Mutating a minibinder against Transport and Golgi organization protein 2

The target is Transport and Golgi organization protein 2 from Bacteroidota, or possibly one domain of it.

Target sequence: MWCGYFHDKTQGNMCTVTFIPLGNKILLTSNRDEKAVRKQAISPAVTAYNSANLLFPKDAEAGGTWIGASDTGTIMVLLNGGFIKHEPAAEYRKSRGLVFLDVLSETKALPSFKKTNLLGIEPFTLVIWEDGKLYECRWSGEEKYIREMDITQPHIWSSVTLYTSAIIQKREQWFKNWLDVHPQPSITDIRKFHLFGGEGDSENDICMNRNNAMFTVSITSIECNRQQAIMYYEDLINQNKTEATLTFVQEQPVA

Starting binder sequence: MKVTYEDIKELAYKKGYNVTFDKDEFGFWIELSKIFSSNKNYWIIIRSSYEIFIERTYDFIKRLK

Structure prediction before any mutation:
Amino acid sequence: MWCGYFHDKTQGNMCTVTFIPLGNKILLTSNRDEKAVRKQAISPAVTAYNSANLLFPKDAEAGGTWIGASDTGTIMVLLNGGFIKHEPAAEYRKSRGLVFLDVLSETKALPSFKKTNLLGIEPFTLVIWEDGKLYECRWSGEEKYIREMDITQPHIWSSVTLYTSAIIQKREQWFKNWLDVHPQPSITDIRKFHLFGGEGDSENDICMNRNNAMFTVSITSIECNRQQAIMYYEDLINQNKTEATLTFVQEQPVA
Amino acid sequence: MKVTYEDIKELAYKKGYNVTFDKDEFGFWIELSKIFSSNKNYWIIIRSSYEIFIERTYDFIKRLK
Repeated sequence: MWCGYFHDKTQGNMCTVTFIPLGNKILLTSNRDEKAVRKQAISPAVTAYNSANLLFPKDAEAGGTWIGASDTGTIMVLLNGGFIKHEPAAEYRKSRGLVFLDVLSETKALPSFKKTNLLGIEPFTLVIWEDGKLYECRWSGEEKYIREMDITQPHIWSSVTLYTSAIIQKREQWFKNWLDVHPQPSITDIRKFHLFGGEGDSENDICMNRNNAMFTVSITSIECNRQQAIMYYEDLINQNKTEATLTFVQEQPVA
Repeated sequence: MKVTYEDIKELAYKKGYNVTFDKDEFGFWIELSKIFSSNKNYWIIIRSSYEIFIERTYDFIKRLK
């Protein structure tokens, strides 16, 4: 019997993710939703990990992350779940946040995701920005599915483990309506969507709170241009904002 | 009645996709590429037994718009 990772049935590391193409840069923004009792994350820092320098906030309990950049030019974001809300297993081989770091630390994340053995890993979704292309990568618990996304359009993802199909469709409509009046959104604009988006239903709004038991604890934005990734990290619990920059080893394509 | 690779090709074509199929060190995979678009969207399905891979690929393509 190998020493497995035991999963709490209540969800951690849940997020809402938006992608905004702006010509000379892109924006990727994530809400992290957590149980009230989970330890605070460690603020973003550049860390040597395997053979790469990575920029990410650190999950203080599991040691992984949900959003990050590599100095090779890759940006990644994690969402819980594949296509459907799954039944959690009694144990898993490794946390998704650690798998995230393994994939991000490789020379190219997409090939790494394709080759990595994910048996025994809880279902998840990666949003990958790499070589001027955007990919949606899903692990169903059994198979991997990769879709190349249209980089000329904004996109939104919601975790299938927290939100029903009907709520996900509502969230897509809220984003679409918001974009109609924000055709060239700034970091400040998209932060406001991630903080105030919705219709006043705290259980399902973009910034969520479910009876003070599970709620949005942070908003993280990555602005990525040809030369660097700038990570804006807002801790909603302690009301702190931090900013960190990772310069790429080579100039990167943009949208 | 077993789904075949030819059934996958036929269904994908009806949905506007060409298919490329291969097996490599990562497992079985298929690429769907839009027939009439220079801006490709594609799907790759990786690793399963061949029978399961074929069945799940077919079901996946059925759900595409």

Every structure and outcome here is a computed prediction, and none rests on a binding measurement.

Problem: What does mutating the starting binder's tryptophan 43 to isoleucine do?

Solution: Predicted affinity stays about the same. Neither side chain at this third-strand position gives a reliable docking, and the starting design remains the baseline.

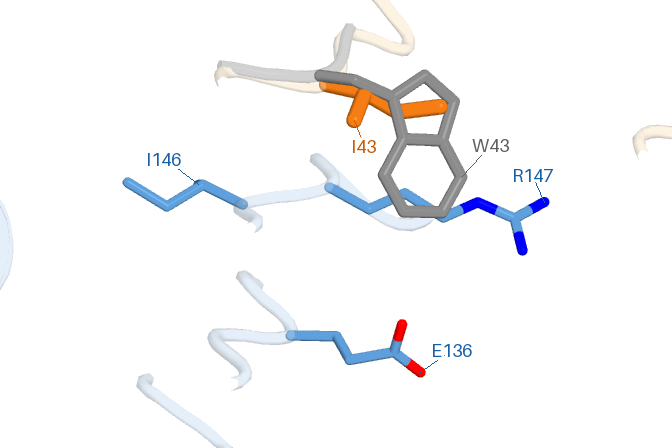
Tryptophan 43 to isoleucine, with the old side chain gray, the new one orange, and target Glu136, Ile146 and Arg147 blue. These views use one predicted model apiece and draw its polar contacts as dashes; the description keeps to bonds found in a majority of the models.

Problem: What about three loop mutations, phenylalanine 26 to tryptophan, asparagine 39 to arginine and arginine 47 to histidine?

Solution: The set is predicted to be harmless but no help, and is not kept. Unlike the baseline, this mutant has definable contacts: Trp26 rests against target Asn117, Arg39 forms a salt bridge with target Asp150, and His47 grazes target Leu119 and Glu142. Why these bring no gain is unclear.

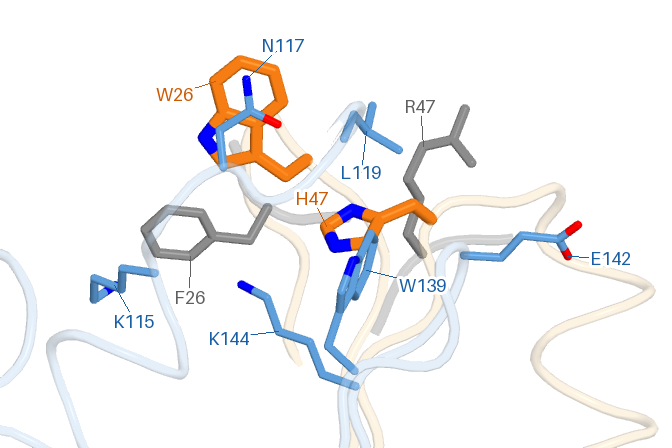
Phenylalanine 26 to tryptophan and arginine 47 to histidine, the old binder overlaid on the new pose, with target Asn117, Leu119 and Glu142.

Problem: What follows from isoleucine 45 to aspartate in the third strand, with phenylalanine 60 to valine in the second helix?

Solution: Predicted affinity is lower. Neither design docks convincingly, so lost hydrophobic surface is only a possible reason.

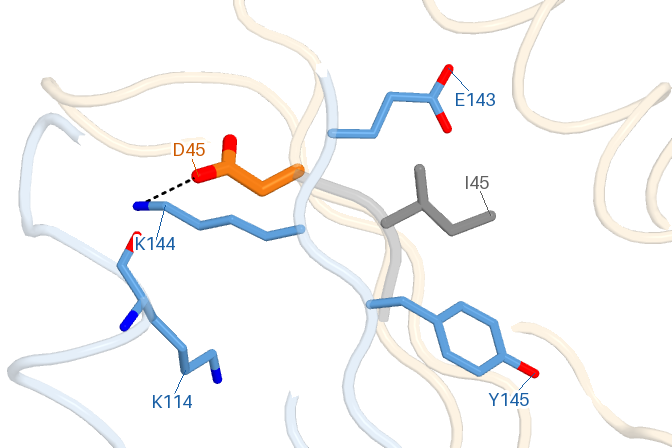
Isoleucine 45 to aspartate, with target Lys114, Glu143, Lys144 and Tyr145.

Problem: How do tryptophan 43 to aspartate, arginine 47 to tyrosine and, in the second helix, arginine 56 to tyrosine fare?

Solution: Together they are predicted to be harmful. No dependable contacts explain this, though aspartate generally suits strands poorly.

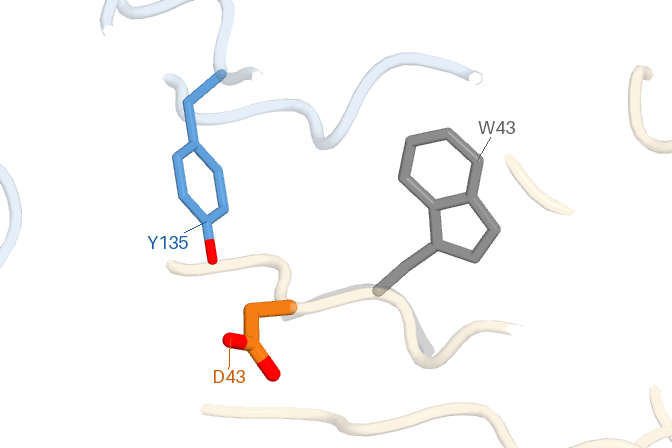
Tryptophan 43 to aspartate, the old binder overlaid on the new pose, with target Tyr135.

Problem: Does tyrosine 42 to glutamine, in the third strand, make a difference?

Solution: Predicted binding hardly moves. The binder's placement is uncertain with or without the ring, and the baseline stands.

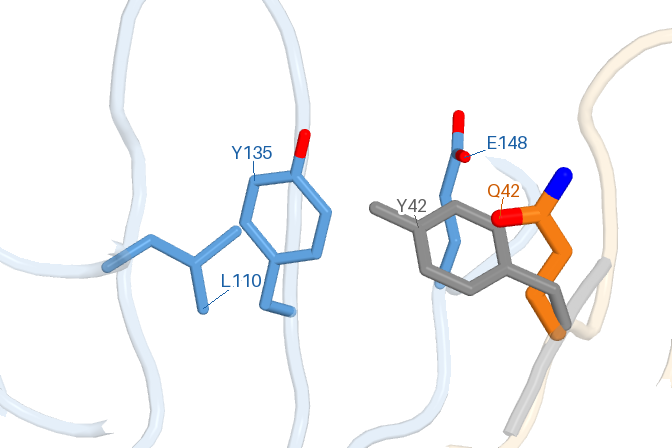
Tyrosine 42 to glutamine, with target Leu110, Tyr135 and Glu148.

Problem: What of lysine 40 to serine, isoleucine 46 to aspartate and arginine 47 to histidine?

Solution: The predicted effect is neutral. Making the third strand and its flanking loops less positive leaves the docking unresolved, and none is retained.

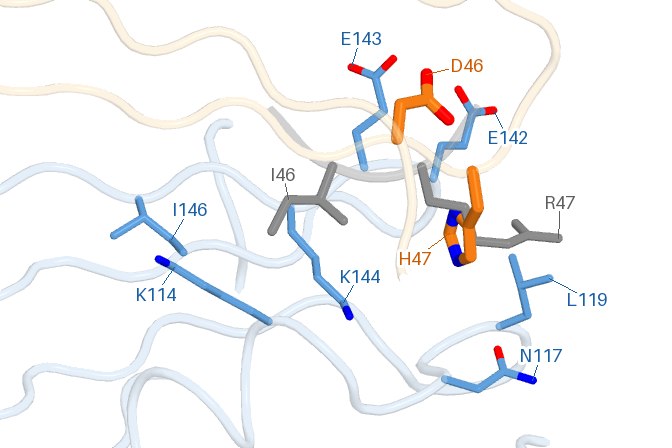
Isoleucine 46 to aspartate and arginine 47 to histidine, with target Leu119, Glu142, Glu143 and Lys144.

Problem: What happens with phenylalanine 26 to tyrosine, tyrosine 42 to tryptophan and tryptophan 43 to phenylalanine?

Solution: They are predicted to boost binding, and this mutant becomes the baseline. A defined interface replaces the uncertain one. Tyr26 meets target Lys115, Trp42 lies against target Phe83, Tyr145 and Arg147, and Phe43 contacts target Lys114 and Ile146. A backbone hydrogen bond from Phe43 to Ile146 suggests that the binder's third strand pairs with a target strand. No single mutation can be credited.

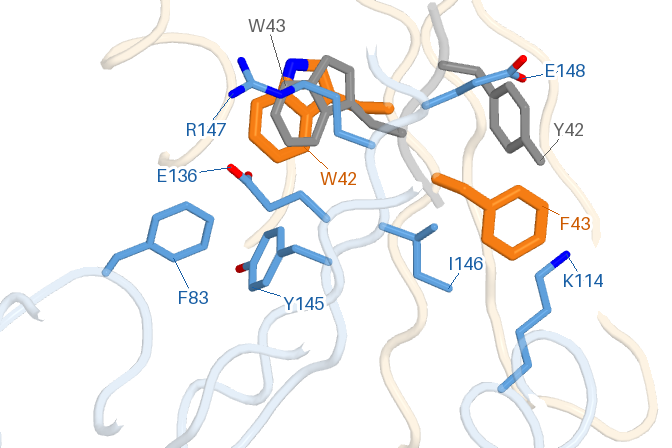
Tryptophan 43 to phenylalanine and tyrosine 42 to tryptophan, with target Phe83, Lys114, Tyr145, Ile146 and Arg147.

Problem: How does this baseline respond to asparagine 41 to tyrosine, isoleucine 44 to phenylalanine and phenylalanine 60 to tyrosine?

Solution: Predicted affinity is lower. In the loop, Tyr41 leans on target Arg147, which Asn41 only brushed. On the third strand, position 44 trades target Tyr145 for packing and a backbone hydrogen bond with Lys144, while position 60 stays on Tyr145. The binder shifts, perhaps to fit the larger side chains. Despite gains elsewhere, its Asn39 loses target Asp150, and its Ile45 loses packing against target Lys114 and Lys144.

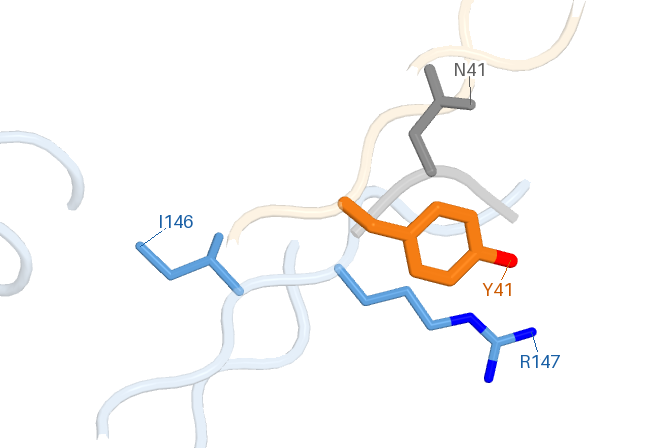
Asparagine 41 to tyrosine, with target Ile146 and Arg147.

Problem: What comes of tryptophan 42 to phenylalanine, phenylalanine 43 to tyrosine and arginine 56 to lysine?

Solution: The combination is predicted to diminish binding. The baseline has Trp42 and Phe43 against the target strand, and Arg56 in salt bridges with target Glu142 and Glu143. The mutant has no reliable placement, so even conservative swaps can apparently upset the fit.

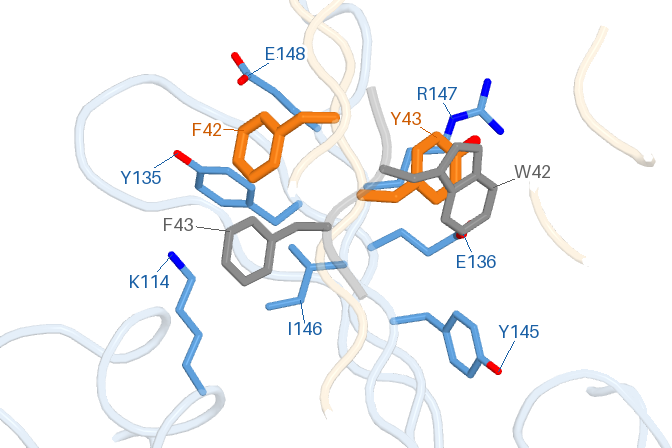
Tryptophan 42 to phenylalanine and phenylalanine 43 to tyrosine, with target Lys114, Tyr145, Ile146 and Arg147.

Problem: What if isoleucine 45 to tryptophan accompanies arginine 56 to lysine?

Solution: The pair is predicted to be helpful, and both join the baseline. Trp45 keeps isoleucine's packing and backbone hydrogen bond with target Lys144, but contacts target Trp139 in place of Lys114, plausibly a good match for its broad ring. Lys56 retains only the salt bridge to target Glu143. Elsewhere, binder Glu31 pairs with target Lys114, Tyr26 settles on target Asn117 and Leu119, and Arg47 escapes the like charge of target Lys144. Neither mutation's share is isolated.

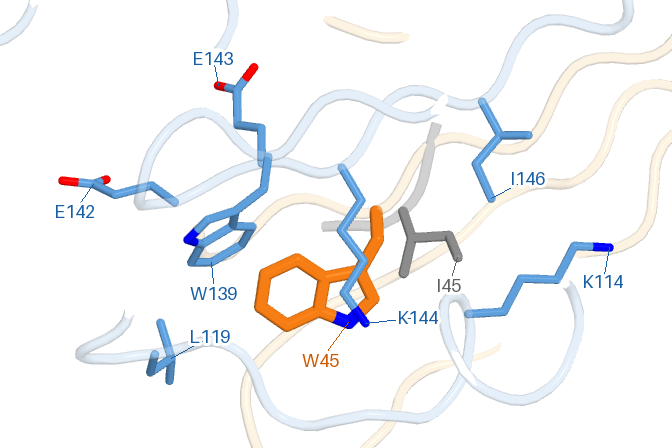
Isoleucine 45 to tryptophan, with target Lys114, Trp139 and Lys144.

Problem: Where do asparagine 41 to aspartate, isoleucine 46 to valine and phenylalanine 60 to leucine lead?

Solution: Predicted affinity is far lower, and the docking becomes uncertain. In the baseline, Asn41 hydrogen-bonds to target Glu148, Ile46 touches target Glu143, and Phe60 meets target Tyr145. Aspartate may repel Glu148, and the smaller side chains may leave gaps.

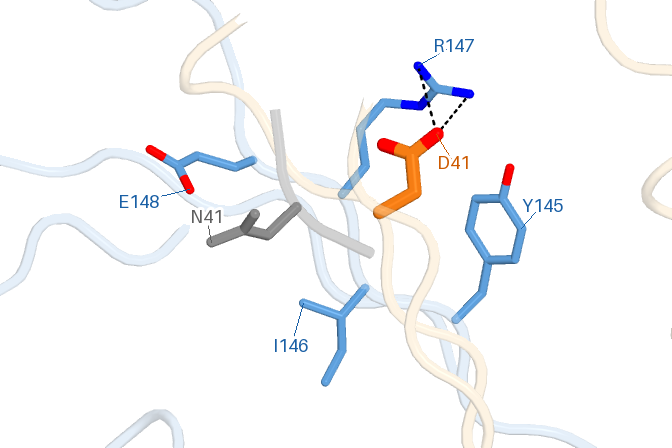
Asparagine 41 to aspartate, with target Arg147 and Glu148.

Problem: What is the effect of isoleucine 44 to valine, isoleucine 46 to leucine and arginine 47 to alanine?

Solution: This mutant is predicted to diminish binding sharply, and no trustworthy complex remains. Ile44 and Ile46 otherwise contact target Tyr145 and Glu143, respectively, while Arg47 lies on target Leu119 and bonds through its backbone to target Glu142. Shortening positions 44 and 47 may remove needed packing.

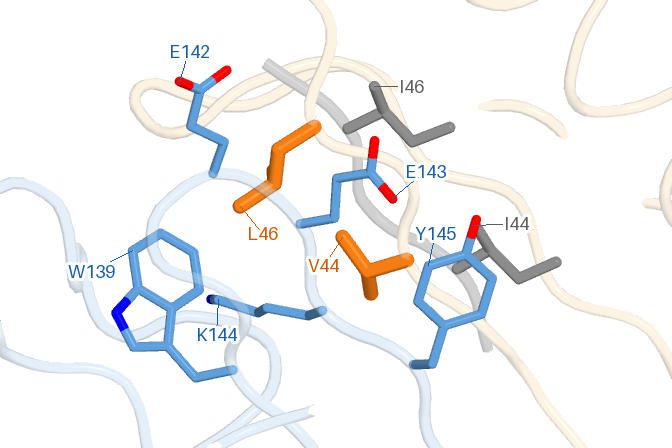
Isoleucine 46 to leucine and isoleucine 44 to valine, the mutant overlaid on the earlier pose, with target Glu143, Lys144 and Tyr145.

Problem: How does lysine 40 to glutamate fare alongside isoleucine 46 to leucine?

Solution: The pair is predicted to be harmless, and the baseline is unchanged. Position 40 only skims target Glu148 with either charge, and Leu46 preserves the contact with target Glu143. This suggests that the previous mutant's loss owes more to position 44 or 47.

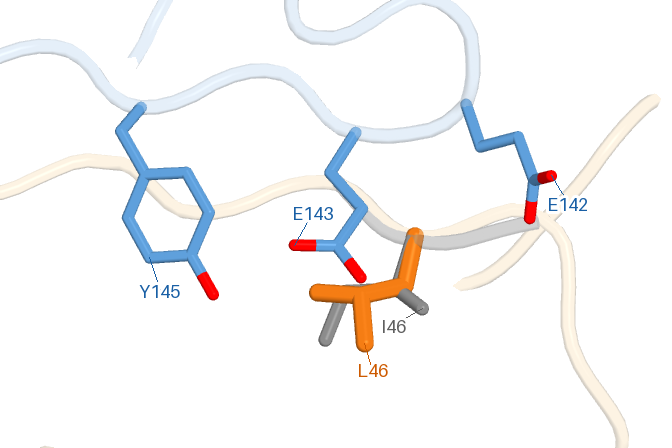
Isoleucine 46 to leucine, with target Glu142, Glu143 and Tyr145.

Problem: What do tryptophan 42 to glutamine and tryptophan 45 to tyrosine do?

Solution: They are predicted to be very harmful. Baseline Trp42 rests on target Arg147, and Trp45 on target Trp139 and Lys144, whereas the mutant cannot be placed with confidence. Large rings can cover the long side chains of arginine and lysine, and probably at least one tryptophan is needed here.

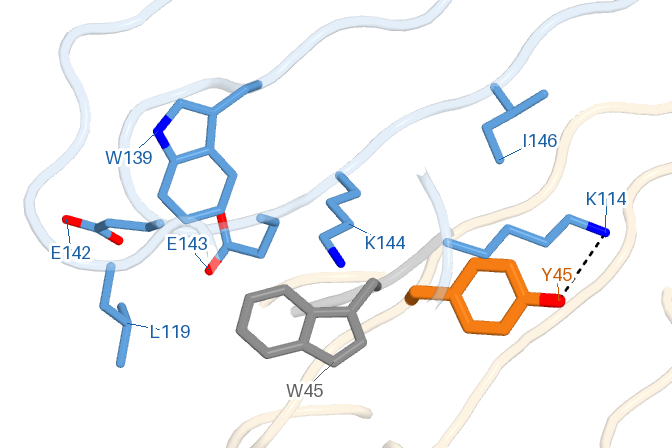
Tryptophan 45 to tyrosine, with target Trp139, Glu143 and Lys144.

Problem: Does asparagine 18 to aspartate, in the first strand, make a difference?

Solution: Predicted affinity is higher, and Asp18 enters the baseline. Neither residue contacts the target consistently, although binder Trp45 gains packing against target Glu143. The effect may be indirect; the contacts do not reveal how it arises.

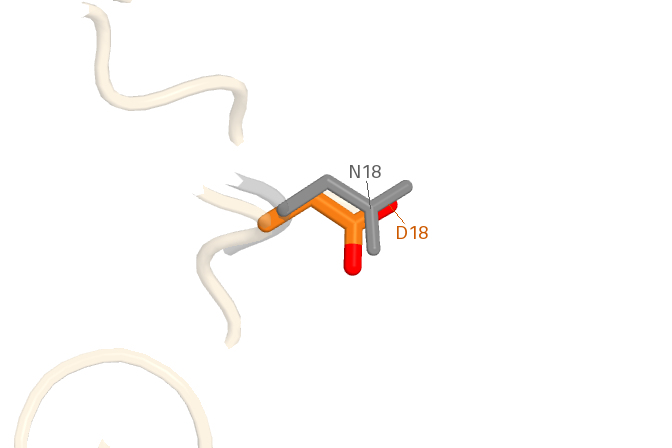
Asparagine 18 to aspartate, with no target residue near enough to draw.

Problem: What results from aspartate 24 to tyrosine, tryptophan 29 to glutamate and lysine 34 to proline?

Solution: Predicted affinity is much lower. None of these first- and second-strand positions has a lasting target contact in the baseline. Glu29 now forms a salt bridge with target Lys114, but binder Glu31 loses its own. The binder shifts, taking Tyr26 from target Asn117 and Leu119 to Lys114 and Lys115. Proline, lacking a backbone amide hydrogen, may also disturb the second strand.

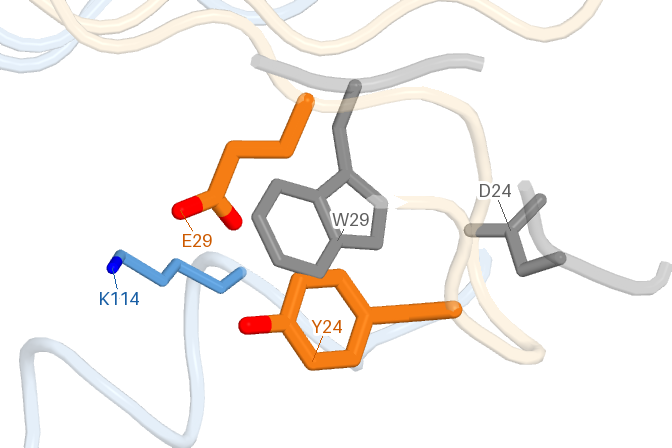
Tryptophan 29 to glutamate and aspartate 24 to tyrosine, with target Lys114.

The best design overall carries Asp18, Tyr26, Trp42, Phe43, Trp45 and Lys56. Its interface is confidently modelled, and its predicted affinity is far higher than the starting binder's.

Final sequence: MKVTYEDIKELAYKKGYDVTFDKDEYGFWIELSKIFSSNKNWFIWIRSSYEIFIEKTYDFIKRLK

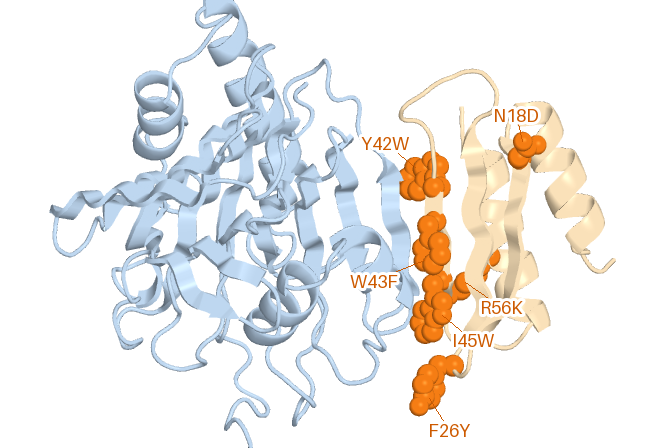
The whole final complex, with the target pale blue, the binder pale orange and side chains that differ from the start as orange spheres.

The predictions favor a binder whose residues 41 to 47 run along target residues 142 to 148, held by backbone hydrogen bonds. The preferred side chains, mostly judged in combination, are aromatic: Trp42 on target Arg147, Phe43 on target Lys114 and Ile146, and Trp45 on target Trp139 and Lys144. Hydrophobic Ile44 and Phe60 cover target Tyr145, while Tyr26 and Arg47 meet target Leu119.

Around these, the models favor polar partners: acidic Glu31 for target Lys114, a basic residue at 56 for target Glu143, and neutral Asn39 and Asn41 for target Asp150 and Glu148. Asp18 is favored without direct contact, position 40 tolerates charge reversal, and position 46 accepts leucine. The predictions argue against combinations that shrink the packing side chains, put an acid beside target Glu148, add bulk at 41 and 44, or rework the second strand with proline and a competing glutamate.